Our target is a transcriptional regulator of the PadR family.

Here is its sequence: MQDKILRRLFLGFIQIHILHHAKEEPFYGSWMMQELEHHGYEISAGTLYPILHNMEKNGLLTVENQVEDGKMKKYYSITKEGCLVLNEAKIKIRQLIDELL

And here is the starting antibody Fv, with each chain numbered sequentially: VH: QVQLQQSGPRLVRPSQTLSLTCAISGDSISNIFDFWSWIRQSPSRGLEWLGRTRYEAGWLNDYAVSVKSRITVNPDTSRNQFTLQLNSVTPEDTALYYCARYIVVADYGNEPREEYWGQGTLVTVSS VL: QSALTQPASVSGSPGQSITISCTGTSSDVINRNLVNWYQQHPDKAPKVLLYEISKRASGVSSRFSGSKSGNTASLTISGLQAEDQADYHCSSRASNNRYVFGGGTKLTVL

Structure prediction before any mutation:
């Protein structure tokens, strides 16, 4: 039970991380896996890529396919809606920090 | 249509603070879709990115390692402008200084991410 | 010391194609497809030509194209014209949300 609750919370934090980096510059999935690992998240490709797909489907990210050295890579960028969601989420995070810490 | 207008002194003495202003018209500096940067250019070092500011639930800054200890980029929403302050200047800081706008969002098959530069302000650091 | 290396100069005759290289000192600088190319005429601010390796900015002729191989990004100008004579700069993303520029390349149209 506790592991499931923490996992759901961390998946939410991961989505905010994804939006932040998508606003900074376009990225591809394996780069994001490395970046999340640097922040102490352990996430598999089987978890990350469905999250990215869902965020694209919900209009928070756009995706562009590029062929590089004969291989297709998906590059993710933030949308206007993604920017609005990120801004709102960070306002709520600041309010939470002010209350709890 | 957003316009960037640069202003500030052209001559600064060594050890003093260089201060330049970039005024924005046509949109708000605090919109969450833009990054606001300072870049300089000199014959000896070419183009050199100095830093940026951006609004995202508060103001965030990033600075180049080479100037991080001396630089501040300050947004001013009431005047719709952002400033560069570079402390403790030396003749090596003599350069043509540019402000720039980077539009973050690529939307609906729209134009690519766009980048607009001011005309530049030549600043000489000399006694 | 720039993290991106460009040739100091290149030259070509009208109608020819030329290529300007931009090589990173670290493979991570080019790997993220975050290379931009700028054209700068004398006494003018730089103007974005290409972003993200190969995408043309608004209003840029299809004579300008970009590519990458390994740790090198390339700008190719086909059908060289007199007005292409300018300085050309590359930039890329460095670590921690920072940017770096190459040293610049002076293109002379003969």
């Amino acid at each position: 039970m506790q592991d499931k609750i923490l996992r759901r919370l961390f998946l939410g934090f991961i989505q905010i991380h994804i939006l932040h980096h998508a606003k900074e510059e376009p990225f591809y999935g394996s780069w994001m896996m490395q970046e999340l690992e640097h922040h102490g998240y352990e996430i598999s490709a089987g978890t990350l890529y469905p999250i990215l797909h869902n965020m694209e489907k919900n209009g928070l990210l756009t995706v562009e396919n590029q062929v590089e050295d004969g291989k297709m890579k998906k590059y993710y960028s933030i949308t206007k809606e993604g920017c609005l969601v990120l801004n709102e989420a960070k306002i709520k995070i600041r309010q939470l920090i002010d209350e709890l810490l | 249509q957003v316009q960037l207008q640069q202003s500030g002194p052209r001559l600064v003495r060594p050890s003093q603070t260089l201060s330049l202003t970039c005024a924005i018209s046509g949109d708000s500096i605090s919109n969450i879709f833009d990054f606001w940067s300072w870049i300089r250019q000199s014959p000896s070092r070419g183009l050199e990115w100095l830093g940026r500011t951006r609004y995202e639930a508060g103001w965030l800054n990033d600075y180049a390692v080479s100037v991080k200890s001396r630089i501040t980029v300050n947004p001013d929403t009431s005047r719709n402008q952002f400033t560069l302050q570079l402390n403790s200047v030396t003749p090596e800081d003599t350069a043509l200084y540019y402000c720039a706008r980077y539009i973050v969002v690529a939307d609906y098959g729209n134009e690519p991410r766009e980048e607009y530069w001011g005309q530049g302000t030549l600043v000489t650091v000399s006694s | 010391q720039s993290a991106l290396t460009q040739p100091a100069s290149v030259s070509g005759s009208p109608g020819q194609s030329i290529t300007i290289s931009c090589t990173g000192t670290s493979s991570d600088v080019i790997n993220r497809n975050l290379v931009n190319w700028y054209q700068q005429h004398p006494d003018k601010a730089p103007k974005v030509l290409l972003y993200e390796i190969s995408k043309r900015a608004s209003g840029v002729s299809s004579r300008f194209s970009g590519s990458k191989s390994g740790n090198t990004a390339s700008l190719t100008i086909s059908g060289l014209q007199a007005e292409d004579q300018a300085d050309y700069h590359c930039s890329s993303r460095a670590s921690n949300n920072r940017y770096v520029f190459g040293g610049g390349t002076k293109l002379t149209v003969l």

Nothing here is measured in a lab: the structures are computed, and each effect is judged from the predicted interface.

We begin with VH R54→S, in CDR-H2, which is predicted to have a neutral influence on binding. The arginine forms a salt bridge with target E24, whereas serine makes no lasting contact. So that bridge looks dispensable, perhaps because VH R52 also pairs with the same glutamate. The starting design remains the parent, the best design so far, on which each mutant is built.

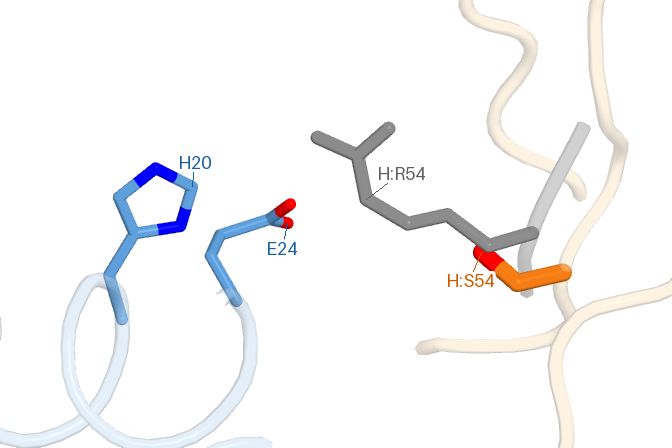
VH R54→S beside target H20 and E24, with the old side chain in gray, the new one in orange and the target's residues in blue. Here and below, any dashes link polar atoms that lie close in one sampled model; some don't hold up in repeat predictions, and the text doesn't count them.

With VH E56→Q, in the same loop, the modelled complex seems far more loosely bound. The glutamate forms salt bridges with target K23 and K90, hydrogen-bonds to target H20 and rests against target L86. Glutamine has nearly the same shape but no charge, and the mutant cannot be placed reliably on the target. We can infer that the two lysines call for a negative partner, and we keep the parent.

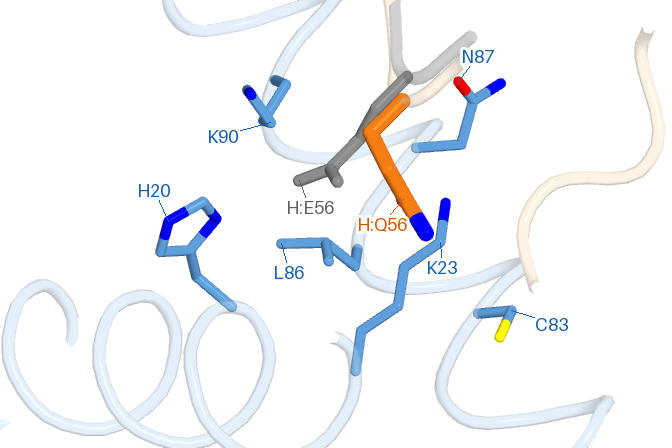
VH E56→Q laid onto the parent's pose, among target H20, K23, L86 and K90.

Once VL Y99→R is adopted in CDR-L3, the binder is predicted to hold the target more tightly. The tyrosine lies against target E25 and hydrogen-bonds to it. Arginine makes a salt bridge instead, plausibly a better match for this acidic patch. Nearby, CDR-L1 adjusts: VL R32 and the backbone of VL L34 gain hydrogen bonds to target Q34 and E25, respectively, while VL N33 loses one to target Q66. This mutant becomes the parent.

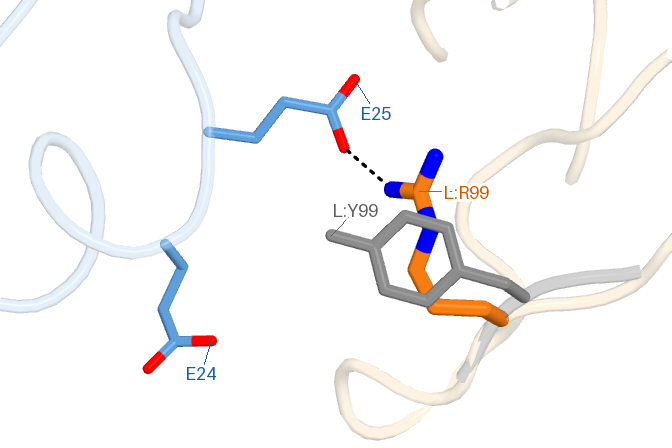
VL Y99→R next to target E24 and E25.

Our model suggests that VH V104→Q, in CDR-H3, greatly hinders recognition of the target. Valine sits against target K23. Glutamine lies against target E24 instead and hydrogen-bonds to its backbone, while VH R113 loses its packing with target P26. A compact nonpolar side chain apparently suits this spot better than a longer polar one, even one that finds a hydrogen bond. The valine stays.

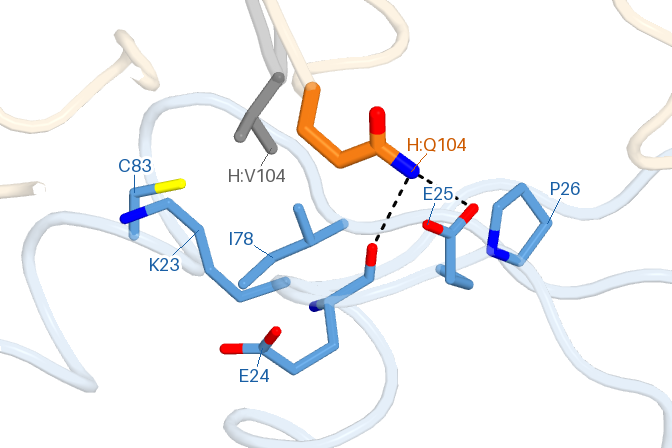
VH V104→Q with target K23, E24, E25 and P26.

VL N33→G, within CDR-L1, is computed to favor binding. In the parent, the asparagine hydrogen-bonds to target W31; glycine only grazes target E68 and Y75. Elsewhere, VH E56 gains packing against target K23, but VL R32 loses its bond to target Q34, and VL R99 its bridge to target E25. These contacts don't readily explain the gain. Perhaps glycine, with no side chain and a permissive backbone, lets the loop settle more comfortably. We carry this mutation forward.

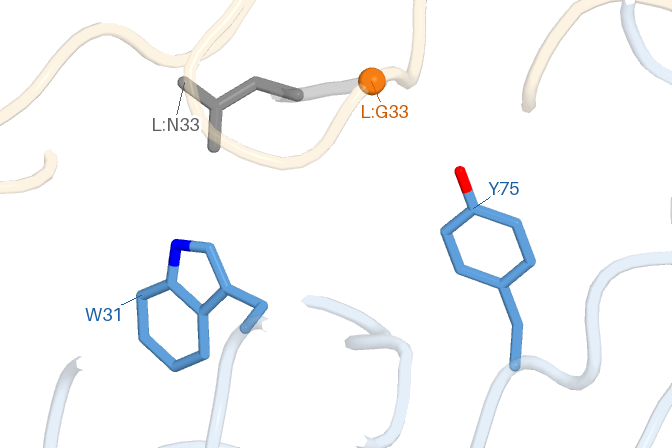
VL N33→G near target W31 and Y75.

With VL R93→F, in CDR-L3, the predicted complex seems much more loosely bound. Arginine lies along target E25, which phenylalanine hardly reaches, and VH E56 now comes close to the like charge of target E24. A rigid aromatic ring may fit poorly where a flexible chain can follow the surface. The parent stands.

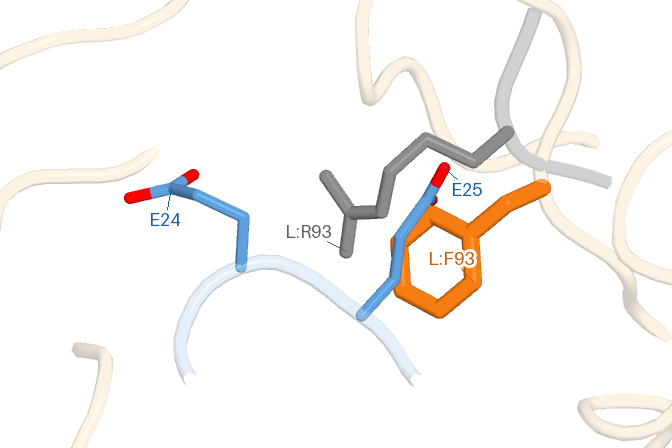
VL R93→F beside target E24 and E25.

Put VL R93→D at that position, and the binder is expected to hold the target far more loosely. Where the parent has arginine against target E25, this mutant yields no dependable arrangement to inspect. A reasonable inference is repulsion, since aspartate would bring a negative charge up to target E24 and E25. We set it aside.

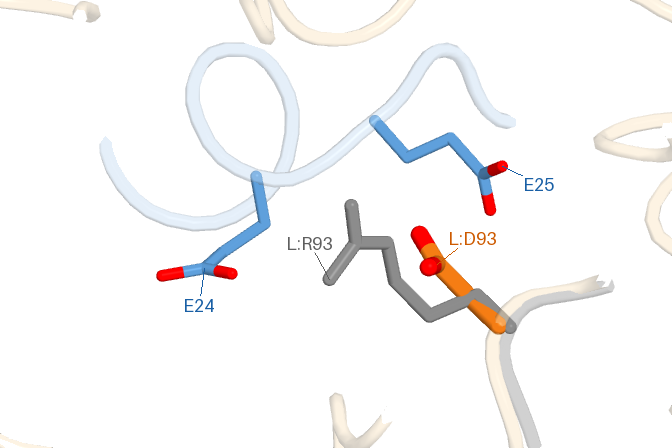
VL R93→D laid onto the parent's pose, with target E24 and E25.

Now we return to VH E56→Q, on the parent carrying both VL mutations, and our model suggests that it again severely hinders recognition. The glutamate here packs against target K23, L86 and K90 and bridges to both lysines. With glutamine, no convincing complex emerges. The gains in VL apparently cannot make up for losing this charge, so the glutamate stays.

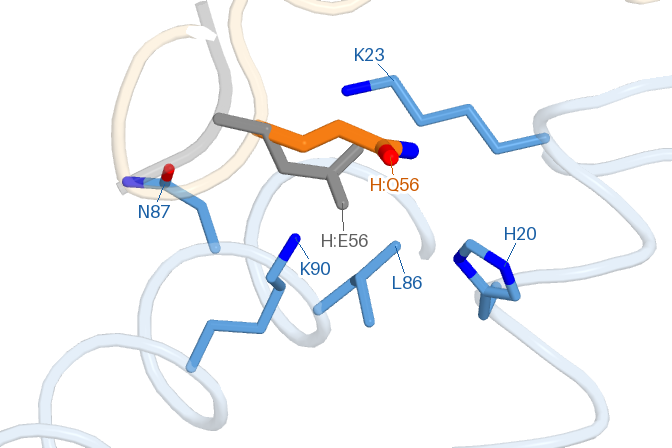
VH E56→Q superimposed on the parent's pose, with target K23, L86, N87 and K90.

VH E56→Y is also predicted to strongly disfavor binding. Tyrosine could in principle cover target L86 and the hydrocarbon stems of target K23 and K90, but it cannot replace the salt bridges, and the binder's placement is again uncertain. Bulk may add to the trouble, though what tyrosine and glutamine share is the missing charge. The parent is unchanged.

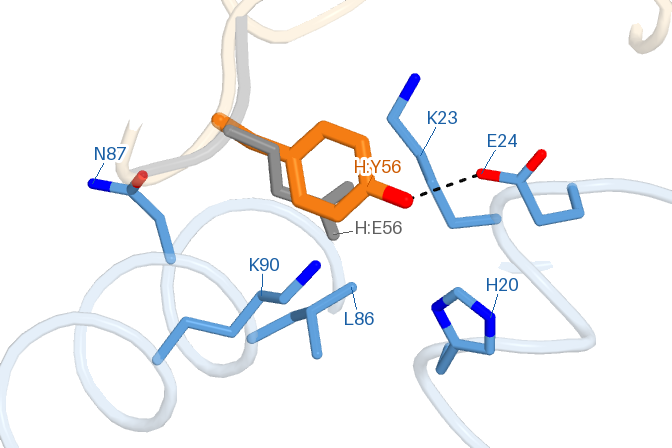
VH E56→Y among target H20, K23, L86 and K90.

With VL R32→Q, in CDR-L1, the computed complex seems more loosely bound. This arginine is busy: it hydrogen-bonds to the backbones of target H21 and E25, packs against both and against target W31, and bonds through its own backbone to target Y75. Glutamine merely brushes target Y28, W31 and Q34. VL R99 regains its bridge to target E25, but that seems too little compensation, and we keep the arginine.

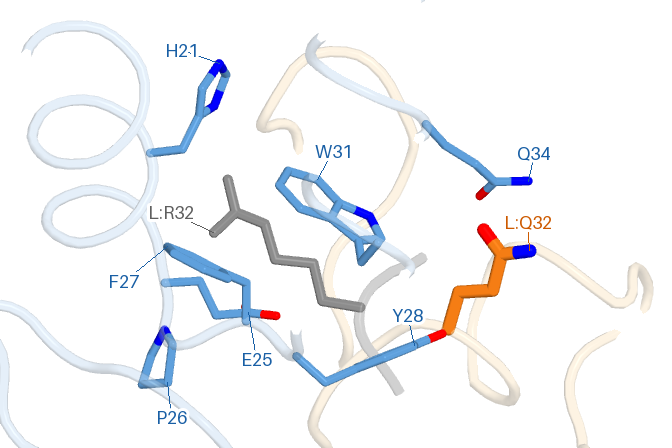
VL R32→Q with target H21, E25, Y28, W31 and Q34.

When we take VL R32→L instead, the binder is again predicted to bind more loosely. Leucine keeps no persistent contact with the target, so the network around target H21, E25 and W31 goes unreplaced. Since a polar and a nonpolar substitute both fall short, the position probably needs arginine's reach and its charged, hydrogen-bonding tip. We stay with the parent.

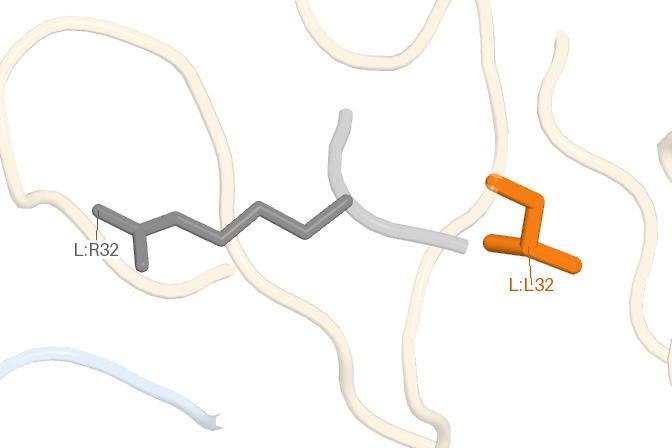
VL R32→L with the parent laid onto the mutant's pose, and no target residue near enough to draw.

Our model suggests that VH Y108→N, in CDR-H3, does not appreciably affect recognition. The tyrosine only skims target E64, and asparagine has no regular partner on the target. This looks like a position at the edge of the interface, where the ring contributes little. The mutation is not carried forward.

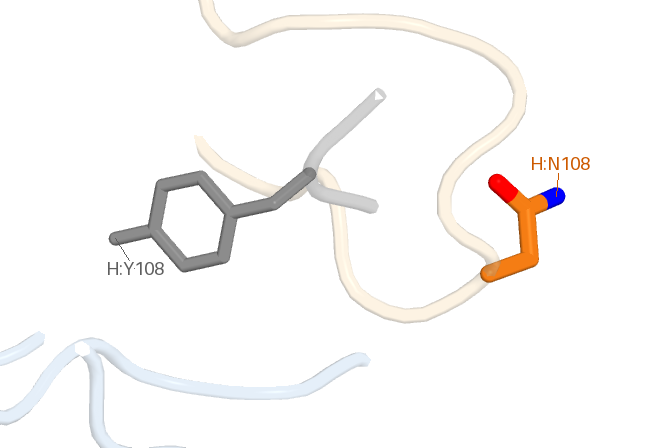
VH Y108→N with the parent laid onto the mutant's pose, and no target residue within drawing distance.

VH R54→Y, back in CDR-H2, is predicted to favor binding. The salt bridge to target E24 disappears, and tyrosine makes no stable contact in its place, so the contacts don't explain the improvement. Recall that serine removes the same bridge with no benefit, although on an earlier parent. Simply losing the arginine may therefore not be the whole story. This mutant is our new parent.

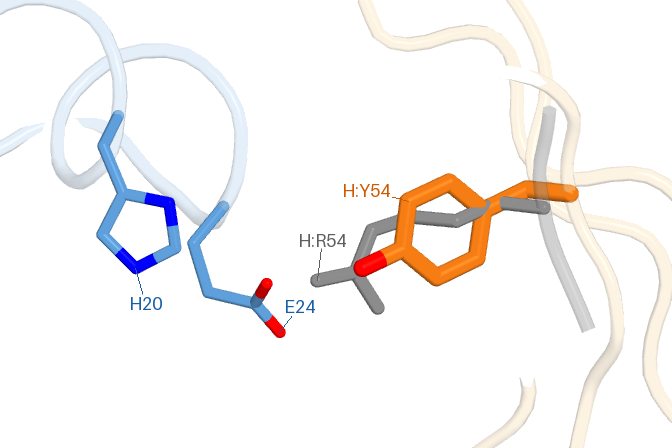
VH R54→Y beside target H20 and E24.

With VL R93→L, the modelled complex seems about as tightly bound as before. In this parent, the arginine packs against target E24 and E25 and forms a salt bridge with the former. Leucine gives up the bridge but keeps the packing against both. Set beside phenylalanine and aspartate, tried on the previous parent, this suggests that a positive charge is optional, provided the side chain fits and is not acidic. With nothing gained, we retain the arginine.

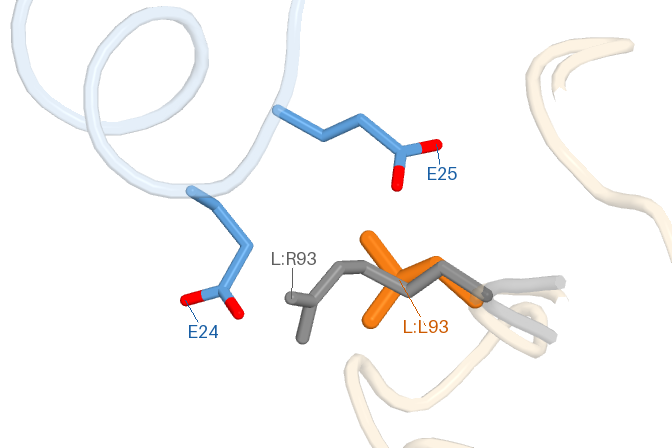
VL R93→L next to target E24 and E25.

Once VH R52→D is introduced in CDR-H2, the binder is predicted to bind far more loosely. The arginine forms a salt bridge with target E24, and with aspartate the model finds no trustworthy placement for the binder. Reversing the charge probably turns attraction into repulsion, and VH position 54 no longer offers a second arginine to soften the loss. We keep the parent.

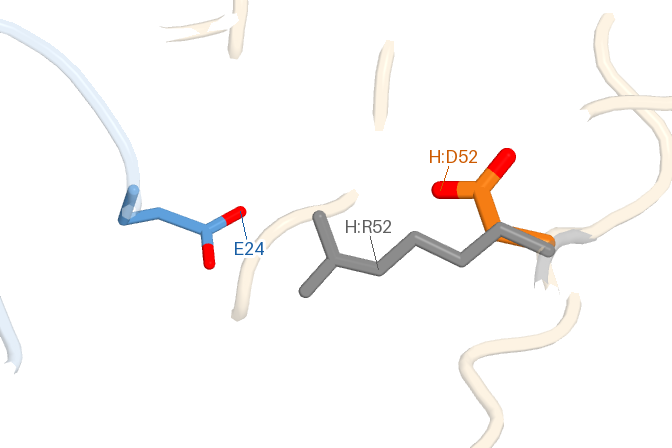
VH R52→D laid onto the parent's pose, facing target E24.

Our model suggests that VH R113→N, in CDR-H3, hinders recognition of the target. Arginine hydrogen-bonds to target S77, while the shorter asparagine just grazes target P26. CDR-L1 changes too: it gains some hydrogen bonds, but VL N31 loses its bond to target W31, and VL R32 loses its grip on target H21. The cost may be local, indirect or both. The arginine stays.

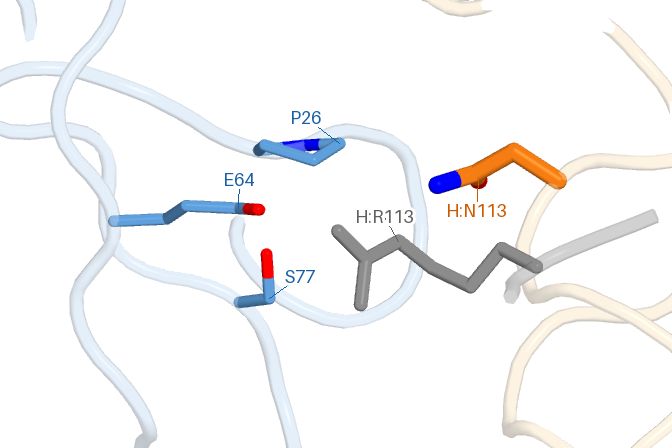
VH R113→N with target P26, E64 and S77.

VH E56→Q, now on the parent that carries VH Y54, is predicted to disfavor binding, though less drastically than before. This time we can inspect the contacts. Glutamine keeps the packing against target L86 and K90 and hydrogen-bonds to target K23 and N87, but both salt bridges are gone, and CDR-L1 loses contacts with target H21 and W31. Even when it fits, a neutral amide seems a poor substitute for the charge. The parent stands.

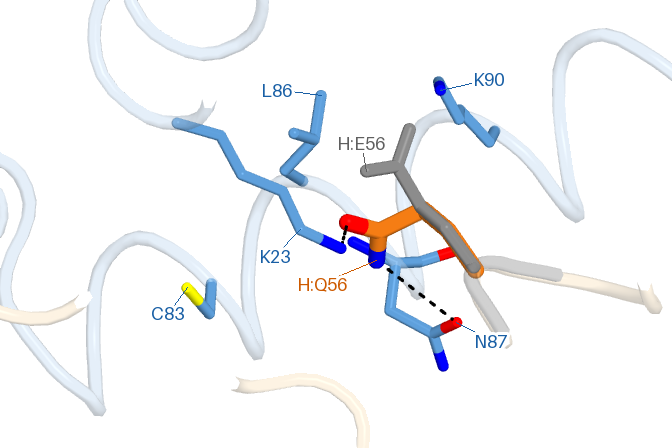
VH E56→Q among target K23, L86, N87 and K90.

So the best design of the series is VH R54→Y / VL N33→G / VL Y99→R. Its interface is modelled with confidence, and its predicted binding is far better than that of the starting design.

Here is its sequence: VH: QVQLQQSGPRLVRPSQTLSLTCAISGDSISNIFDFWSWIRQSPSRGLEWLGRTYYEAGWLNDYAVSVKSRITVNPDTSRNQFTLQLNSVTPEDTALYYCARYIVVADYGNEPREEYWGQGTLVTVSS VL: QSALTQPASVSGSPGQSITISCTGTSSDVINRGLVNWYQQHPDKAPKVLLYEISKRASGVSSRFSGSKSGNTASLTISGLQAEDQADYHCSSRASNNRRVFGGGTKLTVL

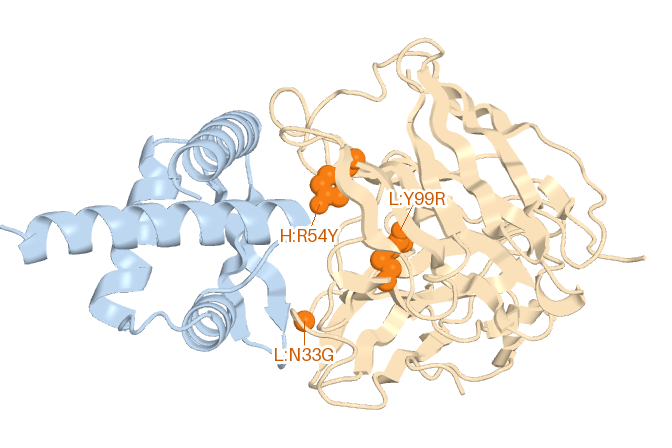
The whole final complex, with the target in pale blue, the binder in pale orange, and VH R54→Y / VL N33→G / VL Y99→R as orange spheres.

What, then, does this target want from a binder? Above all, the predictions favor matched charges in CDR-H2: a glutamate at VH 56 for target K23 and K90, and an arginine at VH 52 for target E24. They favor a compact nonpolar side chain at VH 104, against target K23. They also favor the long reach of arginine at VL 32, by target H21, E25 and W31, and at VH 113, by target S77. At VL 93, either arginine or leucine serves to pack along target E24 and E25.

Around that core, the predictions prefer glycine at VL 33, tyrosine at VH 54 and arginine at VL 99. None of these holds a steady target contact in the final model, so their benefit may be indirect.

What the predictions tell us to avoid is neutralizing VH 56, placing an acid at VH 52 or VL 93, shortening the arginines at VL 32 and VH 113, and putting an aromatic ring at VL 93 or a longer polar side chain at VH 104. At VH 56 and VH 104 especially, they favor keeping the existing charge or packing over trading it for a new hydrogen bond.